Designing a minibinder against an HPt domain-containing protein from Choreotrichia

Target sequence: MGGGLGSSLADGQWKSLLCPAASKEVDPLVTFEHLKGLSPQEVLGLVEPFFETAIESLTKIEVRLKGGGKAKQAVHRMAGDAMYVGAKGFGAVMRFLEDELGESLSGDEGITTMGKSLCGSGPGASQPFEILGAILLDSEKGVRKFLSECPPDQPL

Starting binder sequence: SNLTPEQERQREIKMGTLSKPLDEVNAAIAEAENADDGQSDEGKVYLRSLRRHRSVIIELMEAVN

All structures here are computed, and every verdict on binding is predicted from them rather than measured.

The first design swaps T to M at position 17, V to Y at position 45 and R to F at position 52 of the binder. It shows far poorer predicted binding than the starting design. No reliable pose emerges, so the new contacts are unknown. Originally, T17 touches target L35 and L38, V45 lies against target E56, S57 and K60, and R52 pairs with target E52, a salt bridge phenylalanine cannot make.

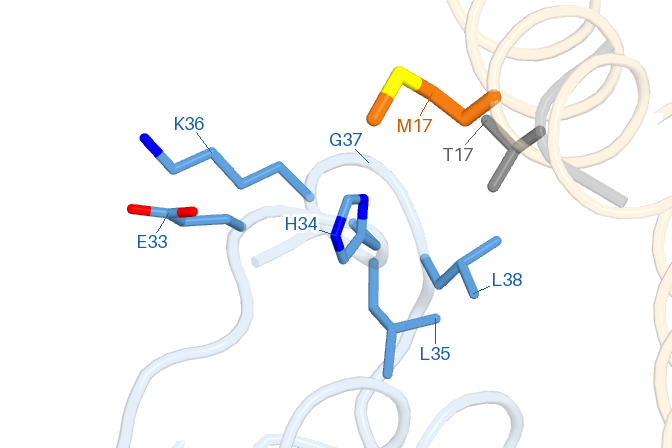
T to M at position 17 near target L35, K36 and L38, with the old side chain gray, the new one orange and target residues blue. Each close-up shows one of several predicted models, with close polar atoms joined by dashes; the text goes by what most predictions agree on, which may be fewer bonds.

With E to D at position 42 and L to W at position 60, we'd expect much weaker binding than the starting design's. The shorter D42 still pairs with target R64 and R77 but trades contact with A74 for K60. W60 touches target E42 but loses L46. Keeping the charge and adding bulk apparently do not ensure a fit.

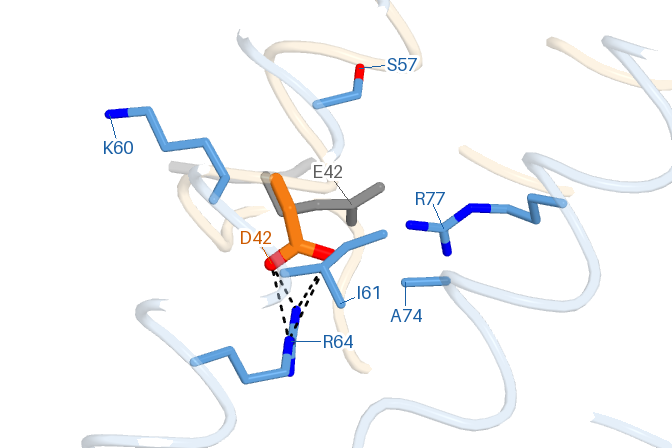
E to D at position 42, with target K60, R64, A74 and R77.

After swapping V to I at position 45, Y to R at position 46 and R to K at position 52, the binder's modelled hold on the target is stronger. I45 reaches target T53 in place of S57. R46 still rests against target R77, despite their like charges, and adds a salt bridge to target D81. K52 preserves the pairing with target E52, and binder D41 gains one with target K60. The new charge pairs may explain the gain, though no swap is isolated. This becomes the working design.

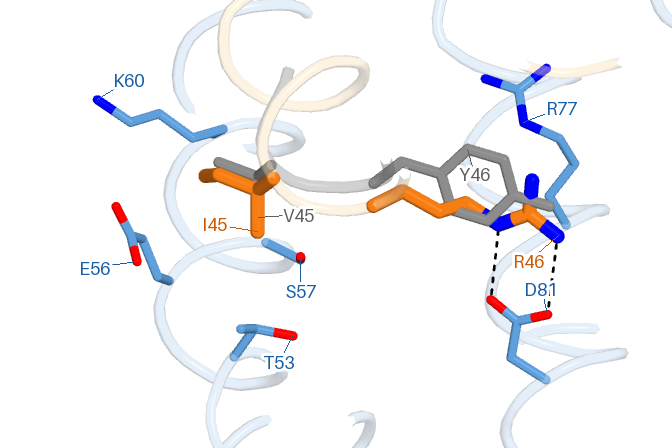
V to I at position 45 and Y to R at position 46, with target T53, E56, K60, R77 and D81.

If D to P at position 41 and K to A at position 52 are introduced, binding is predicted to weaken. P41 and A52 still touch target K60 and P49, respectively, but the salt bridges to target K60 and E52 vanish. Nonpolar contact alone seems a poor substitute.

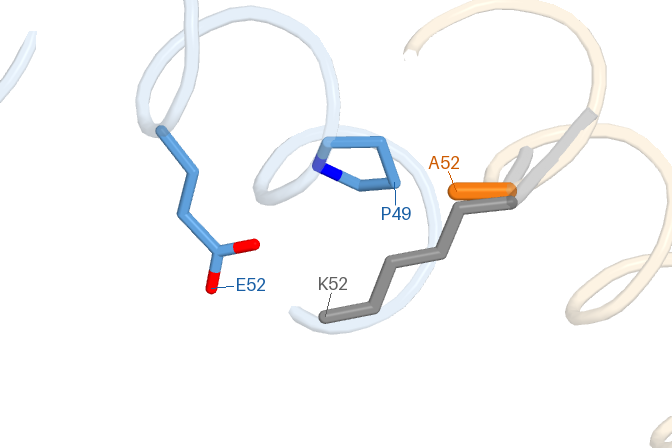
K to A at position 52, with target P49 and E52.

When it comes to I to K at position 45 and I to M at position 57, computed binding gets much worse. The binder finds no dependable placement. I45 had packed against target T53, E56 and K60, where a lysine might be repelled by K60, and I57 had covered target L46.

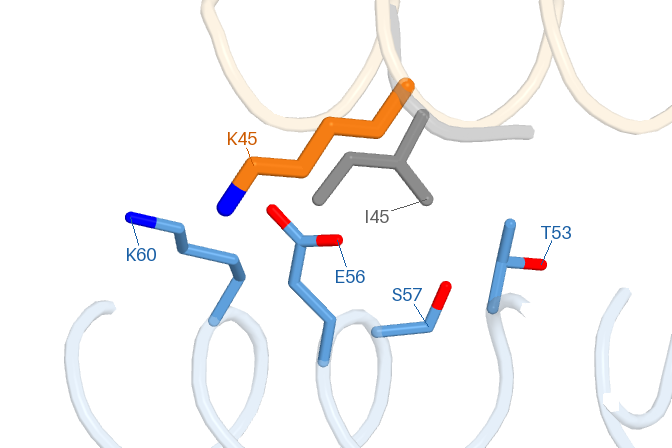
I to K at position 45, laid onto the earlier pose, with target T53, E56, S57 and K60.

The next design swaps D to A at position 23, H to K at position 53 and I to V at position 57. Its predicted binding is impaired. K53 keeps contact with target P49 and Y84 but loses histidine's packing and backbone hydrogen bond with target L46. The smaller V57 still touches L46, and position 23 makes no lasting contact in either form.

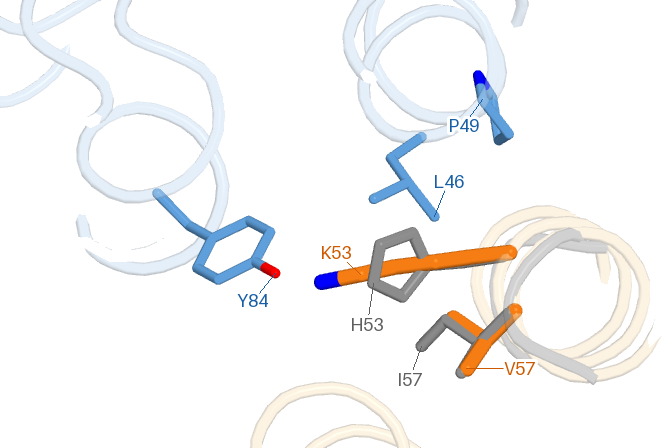
H to K at position 53 and I to V at position 57, with target L46, P49 and Y84.

The design with just H to K at position 53 and I to V at position 57 shows far poorer predicted binding than the working design. Contacts at these positions match the previous design's. Alanine at position 23 therefore seems to soften the loss, for reasons the contacts do not reveal.

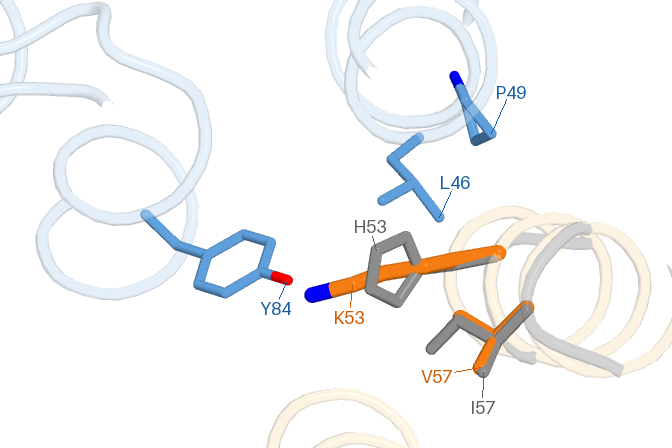
H to K at position 53 and I to V at position 57, beside target L46, P49 and Y84.

For E to F at position 42, R to M at position 46 and I to L at position 57, we'd expect binding well below the working design's. F42 touches target S57, K60 and A74 but cannot form salt bridges with R64 and R77. M46 gives up the pairing with target D81, while L57 stays on target L46. Greasy side chains probably suit this charged patch poorly.

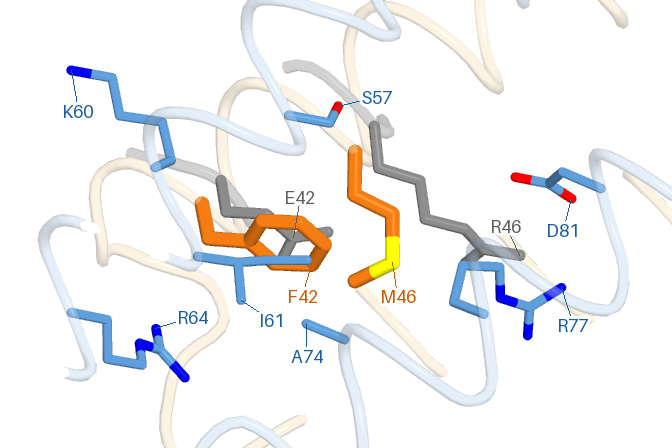
E to F at position 42 and R to M at position 46, with target R64, A74, R77 and D81.

With L to I at position 18 and V to M at position 56, the modelled hold is much weaker. I18 only grazes target L38, and M56 keeps target G45 but loses L46. The binder shifts, and its D37 and S40 let go of target R64. Shape appears to matter even among hydrophobic residues.

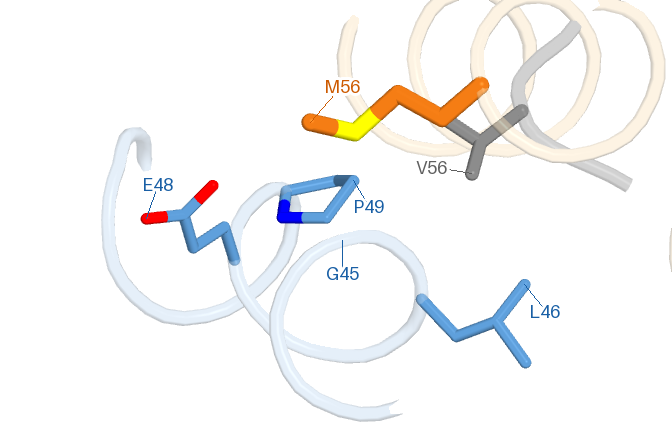
V to M at position 56, with target G45, L46 and P49.

If E to R at position 42 and V to I at position 56 are introduced, binding is predicted to weaken sharply. The pose is uncertain. Reversing the charge that faced target R64 and R77 plausibly causes repulsion, though isoleucine might also crowd target G45 and L46.

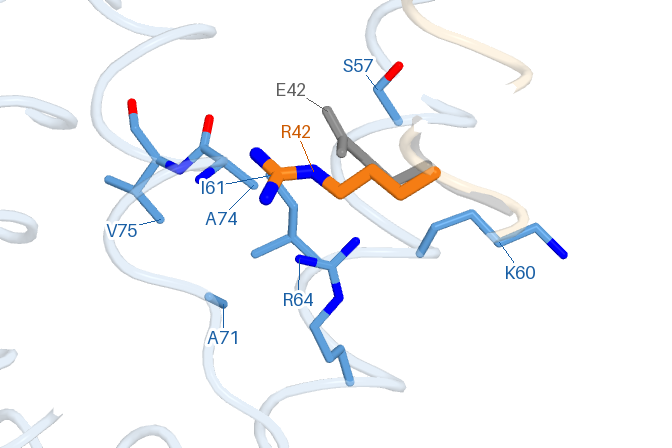
E to R at position 42, laid onto the earlier pose, with target K60, I61, R64 and A74.

As for R to Y at position 46 and K to Y at position 52, computed binding gets much worse. The tyrosines lie against target R77, P49 and E52, but the salt bridges to target D81 and E52 are gone. Binder D37 and E42 also lose their pairings with target R64 and R77, respectively. Aromatic packing seems not to repay the lost charges.

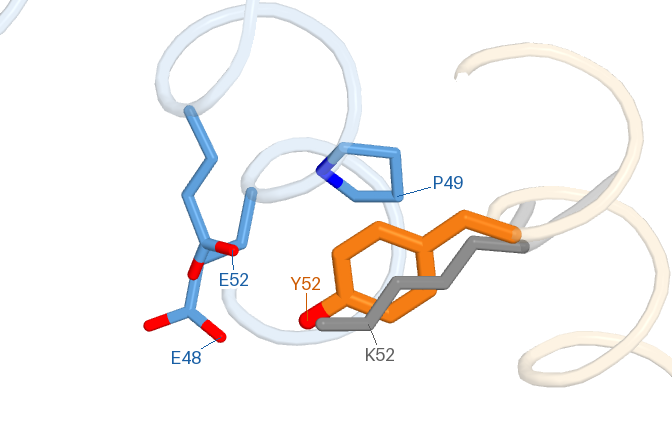
K to Y at position 52, with target E48, P49 and E52.

Another design swaps K to Q at position 44, R to H at position 46 and I to V at position 57. Its predicted binding is severely impaired. H46 hydrogen-bonds to target R77 and D81, replacing the salt bridge with what may be a weaker link. V57 still touches target L46, and position 44 has no persistent contact before or after.

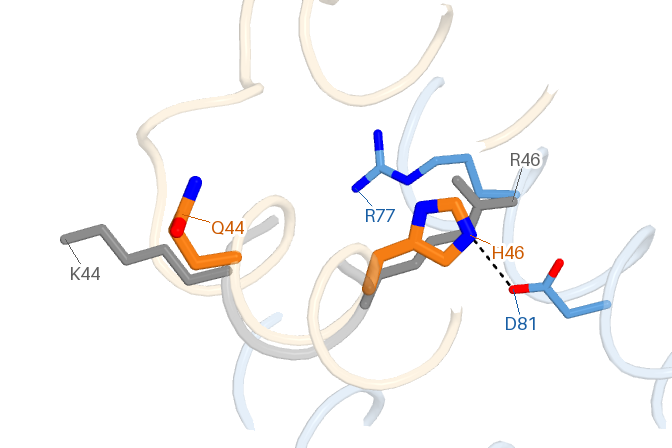
R to H at position 46 and K to Q at position 44, with target R77 and D81.

The design with L to E at position 18, D to E at position 37 and H to F at position 53 shows far poorer predicted binding. Its placement is unresolved. A charge replaces the leucine that met target L38, the acid serving target R64 and R77 lengthens, and phenylalanine cannot supply histidine's hydrogen bond to target L46. Any of these could contribute.

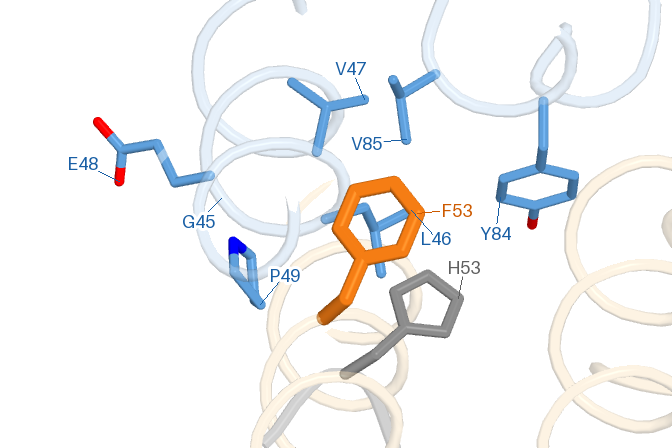
H to F at position 53, laid onto the earlier pose, with target L46, P49 and Y84.

For E to A at position 24, R to S at position 46 and L to Y at position 60, we'd expect much weaker binding than the working design's. A24 settles against target Y84, and Y60 adds a hydrogen bond to the backbone of target E42. However, S46 no longer pairs with target D81, and salt bridges from binder D37 and E42 drop away, losses that may outweigh the additions.

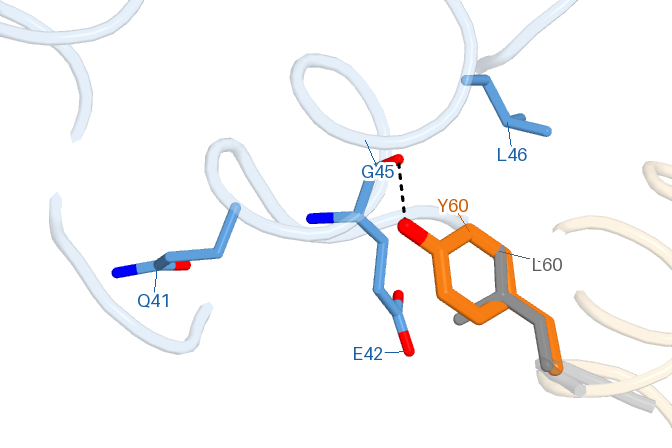
L to Y at position 60, with target E42, G45 and L46.

With I to T at position 13, L to I at position 18 and D to G at position 37, the modelled hold is far weaker. T13 and I18 pack against target K36 and L38, but G37 forfeits the loop's salt bridges to target R64 and R77. Binder S40 also loses its hydrogen bond to R64, suggesting a loosened loop.

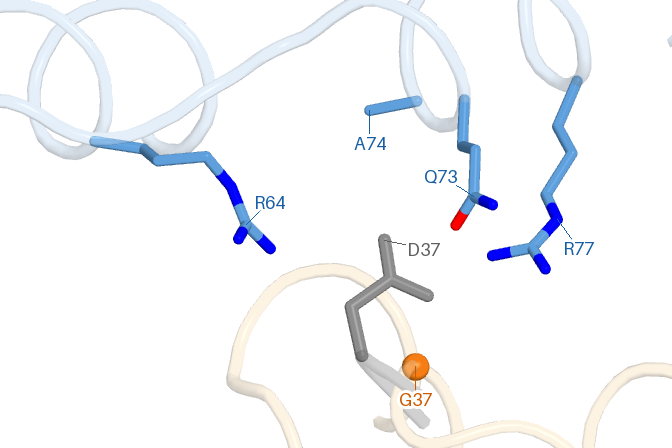
D to G at position 37, with target R64, Q73, A74 and R77.

If D to F at position 41 and I to V at position 45 are introduced, binding is predicted to fall steeply. No trustworthy pose results. The starting design accommodates V45, so suspicion leans toward F41, which is bulky and cannot form aspartate's salt bridge with target K60.

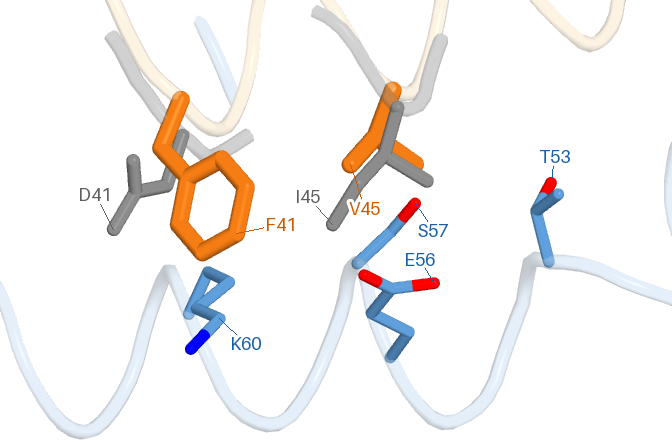
I to V at position 45 and D to F at position 41, with target T53, E56, S57 and K60.

Turning to P to E at position 21 and L to Q at position 60, computed binding gets much worse. The model cannot place the binder with confidence. P21 had brushed target L35 and Y84, and L60 had rested on target E42 and L46. More polar residues may be unwelcome beside these leucines.

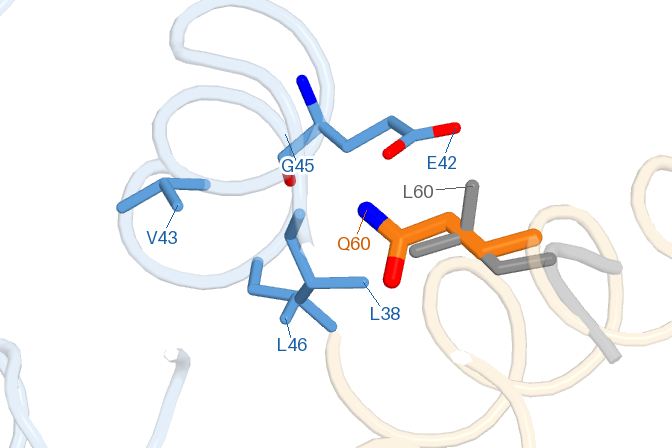
L to Q at position 60, laid onto the earlier pose, with target L38, E42 and L46.

A further design swaps E to N at position 42, I to V at position 45 and I to D at position 57. Its predicted binding is badly impaired. The pose is again doubtful. N42 removes the charge that faced target R64 and R77, V45 trims the side chain near target T53, and D57 puts an acid where isoleucine met hydrophobic target L46.

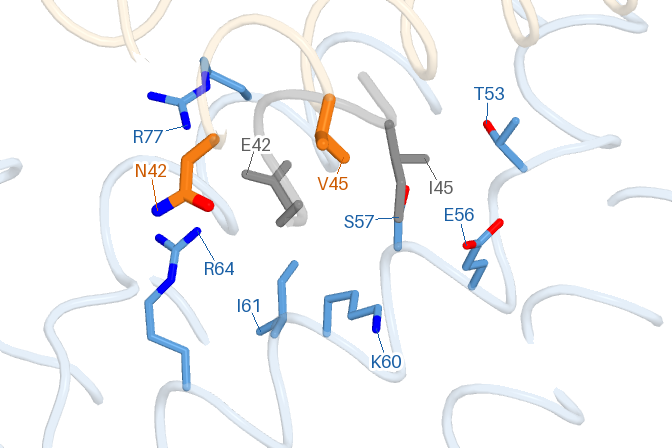
E to N at position 42 and I to V at position 45, laid onto the earlier pose, with target T53, K60, R64 and R77.

The design with P to A at position 21 and H to K at position 53 shows better predicted binding. A21 only brushes target Y84, and K53 again touches target P49 and Y84 while losing L46. Binder I13 and K14 now pack against target K36 and G37, perhaps because removing proline lets the first helix settle. The earlier losses with K53 may thus reflect the accompanying V57, or A21 may compensate here. Both swaps join the working design.

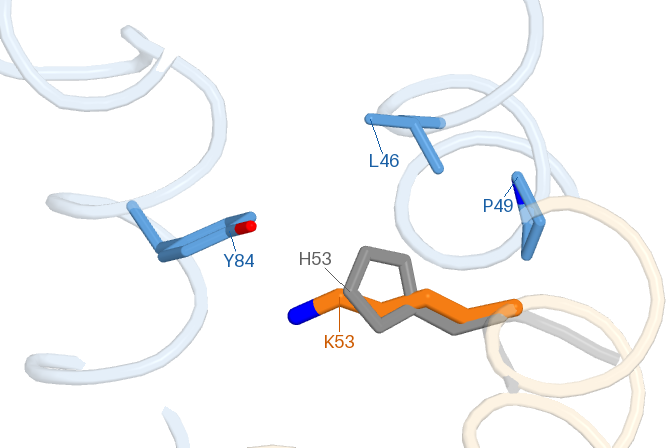
H to K at position 53, with target L46, P49 and Y84.

This is the best design overall, predicted to bind far better than the start, with a confidently modelled interface. It carries A21, I45, R46, K52 and K53.

Final binder sequence: SNLTPEQERQREIKMGTLSKALDEVNAAIAEAENADDGQSDEGKIRLRSLRKKRSVIIELMEAVN

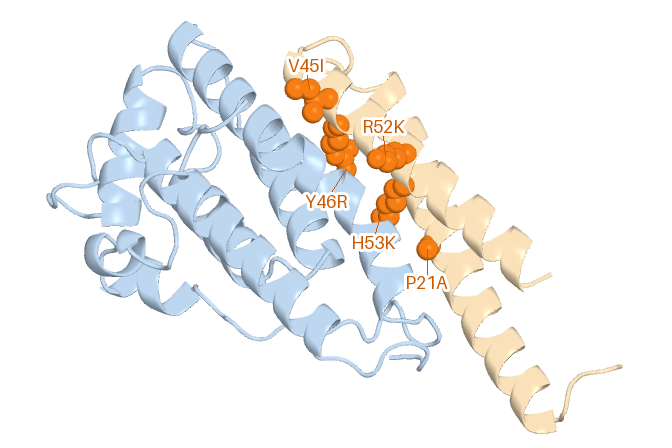
The final complex, with the target pale blue, the binder pale orange and side chains that differ from the start as orange spheres.

For this target, the predictions favor well-fitted nonpolar side chains beside complementary charges, although swaps made in groups leave individual roles inferred. Binder T17 and L18 cover the target loop around L35 and L38, with K14 pairing with target E42. Binder V56, I57 and L60 gather around target L46, I45 lies across target T53, E56, S57 and K60, and K53 meets target P49 and Y84.

The predictions also favor acids at binder positions 37, 41 and 42, facing the target's basic K60, R64 and R77. In the final model, binder D37 and E31 pair with R77, D41 pairs with K60 and S40 hydrogen-bonds to R64, while binder E42 packs against target I61. Basic residues suit binder positions 46, 48 and 52, opposite target D81, E56 and E52. The changes to avoid, by these predictions, are neutralizing or reversing those charges, adding aromatic bulk in their place, and resizing or making polar the side chains that cover target L38 and L46.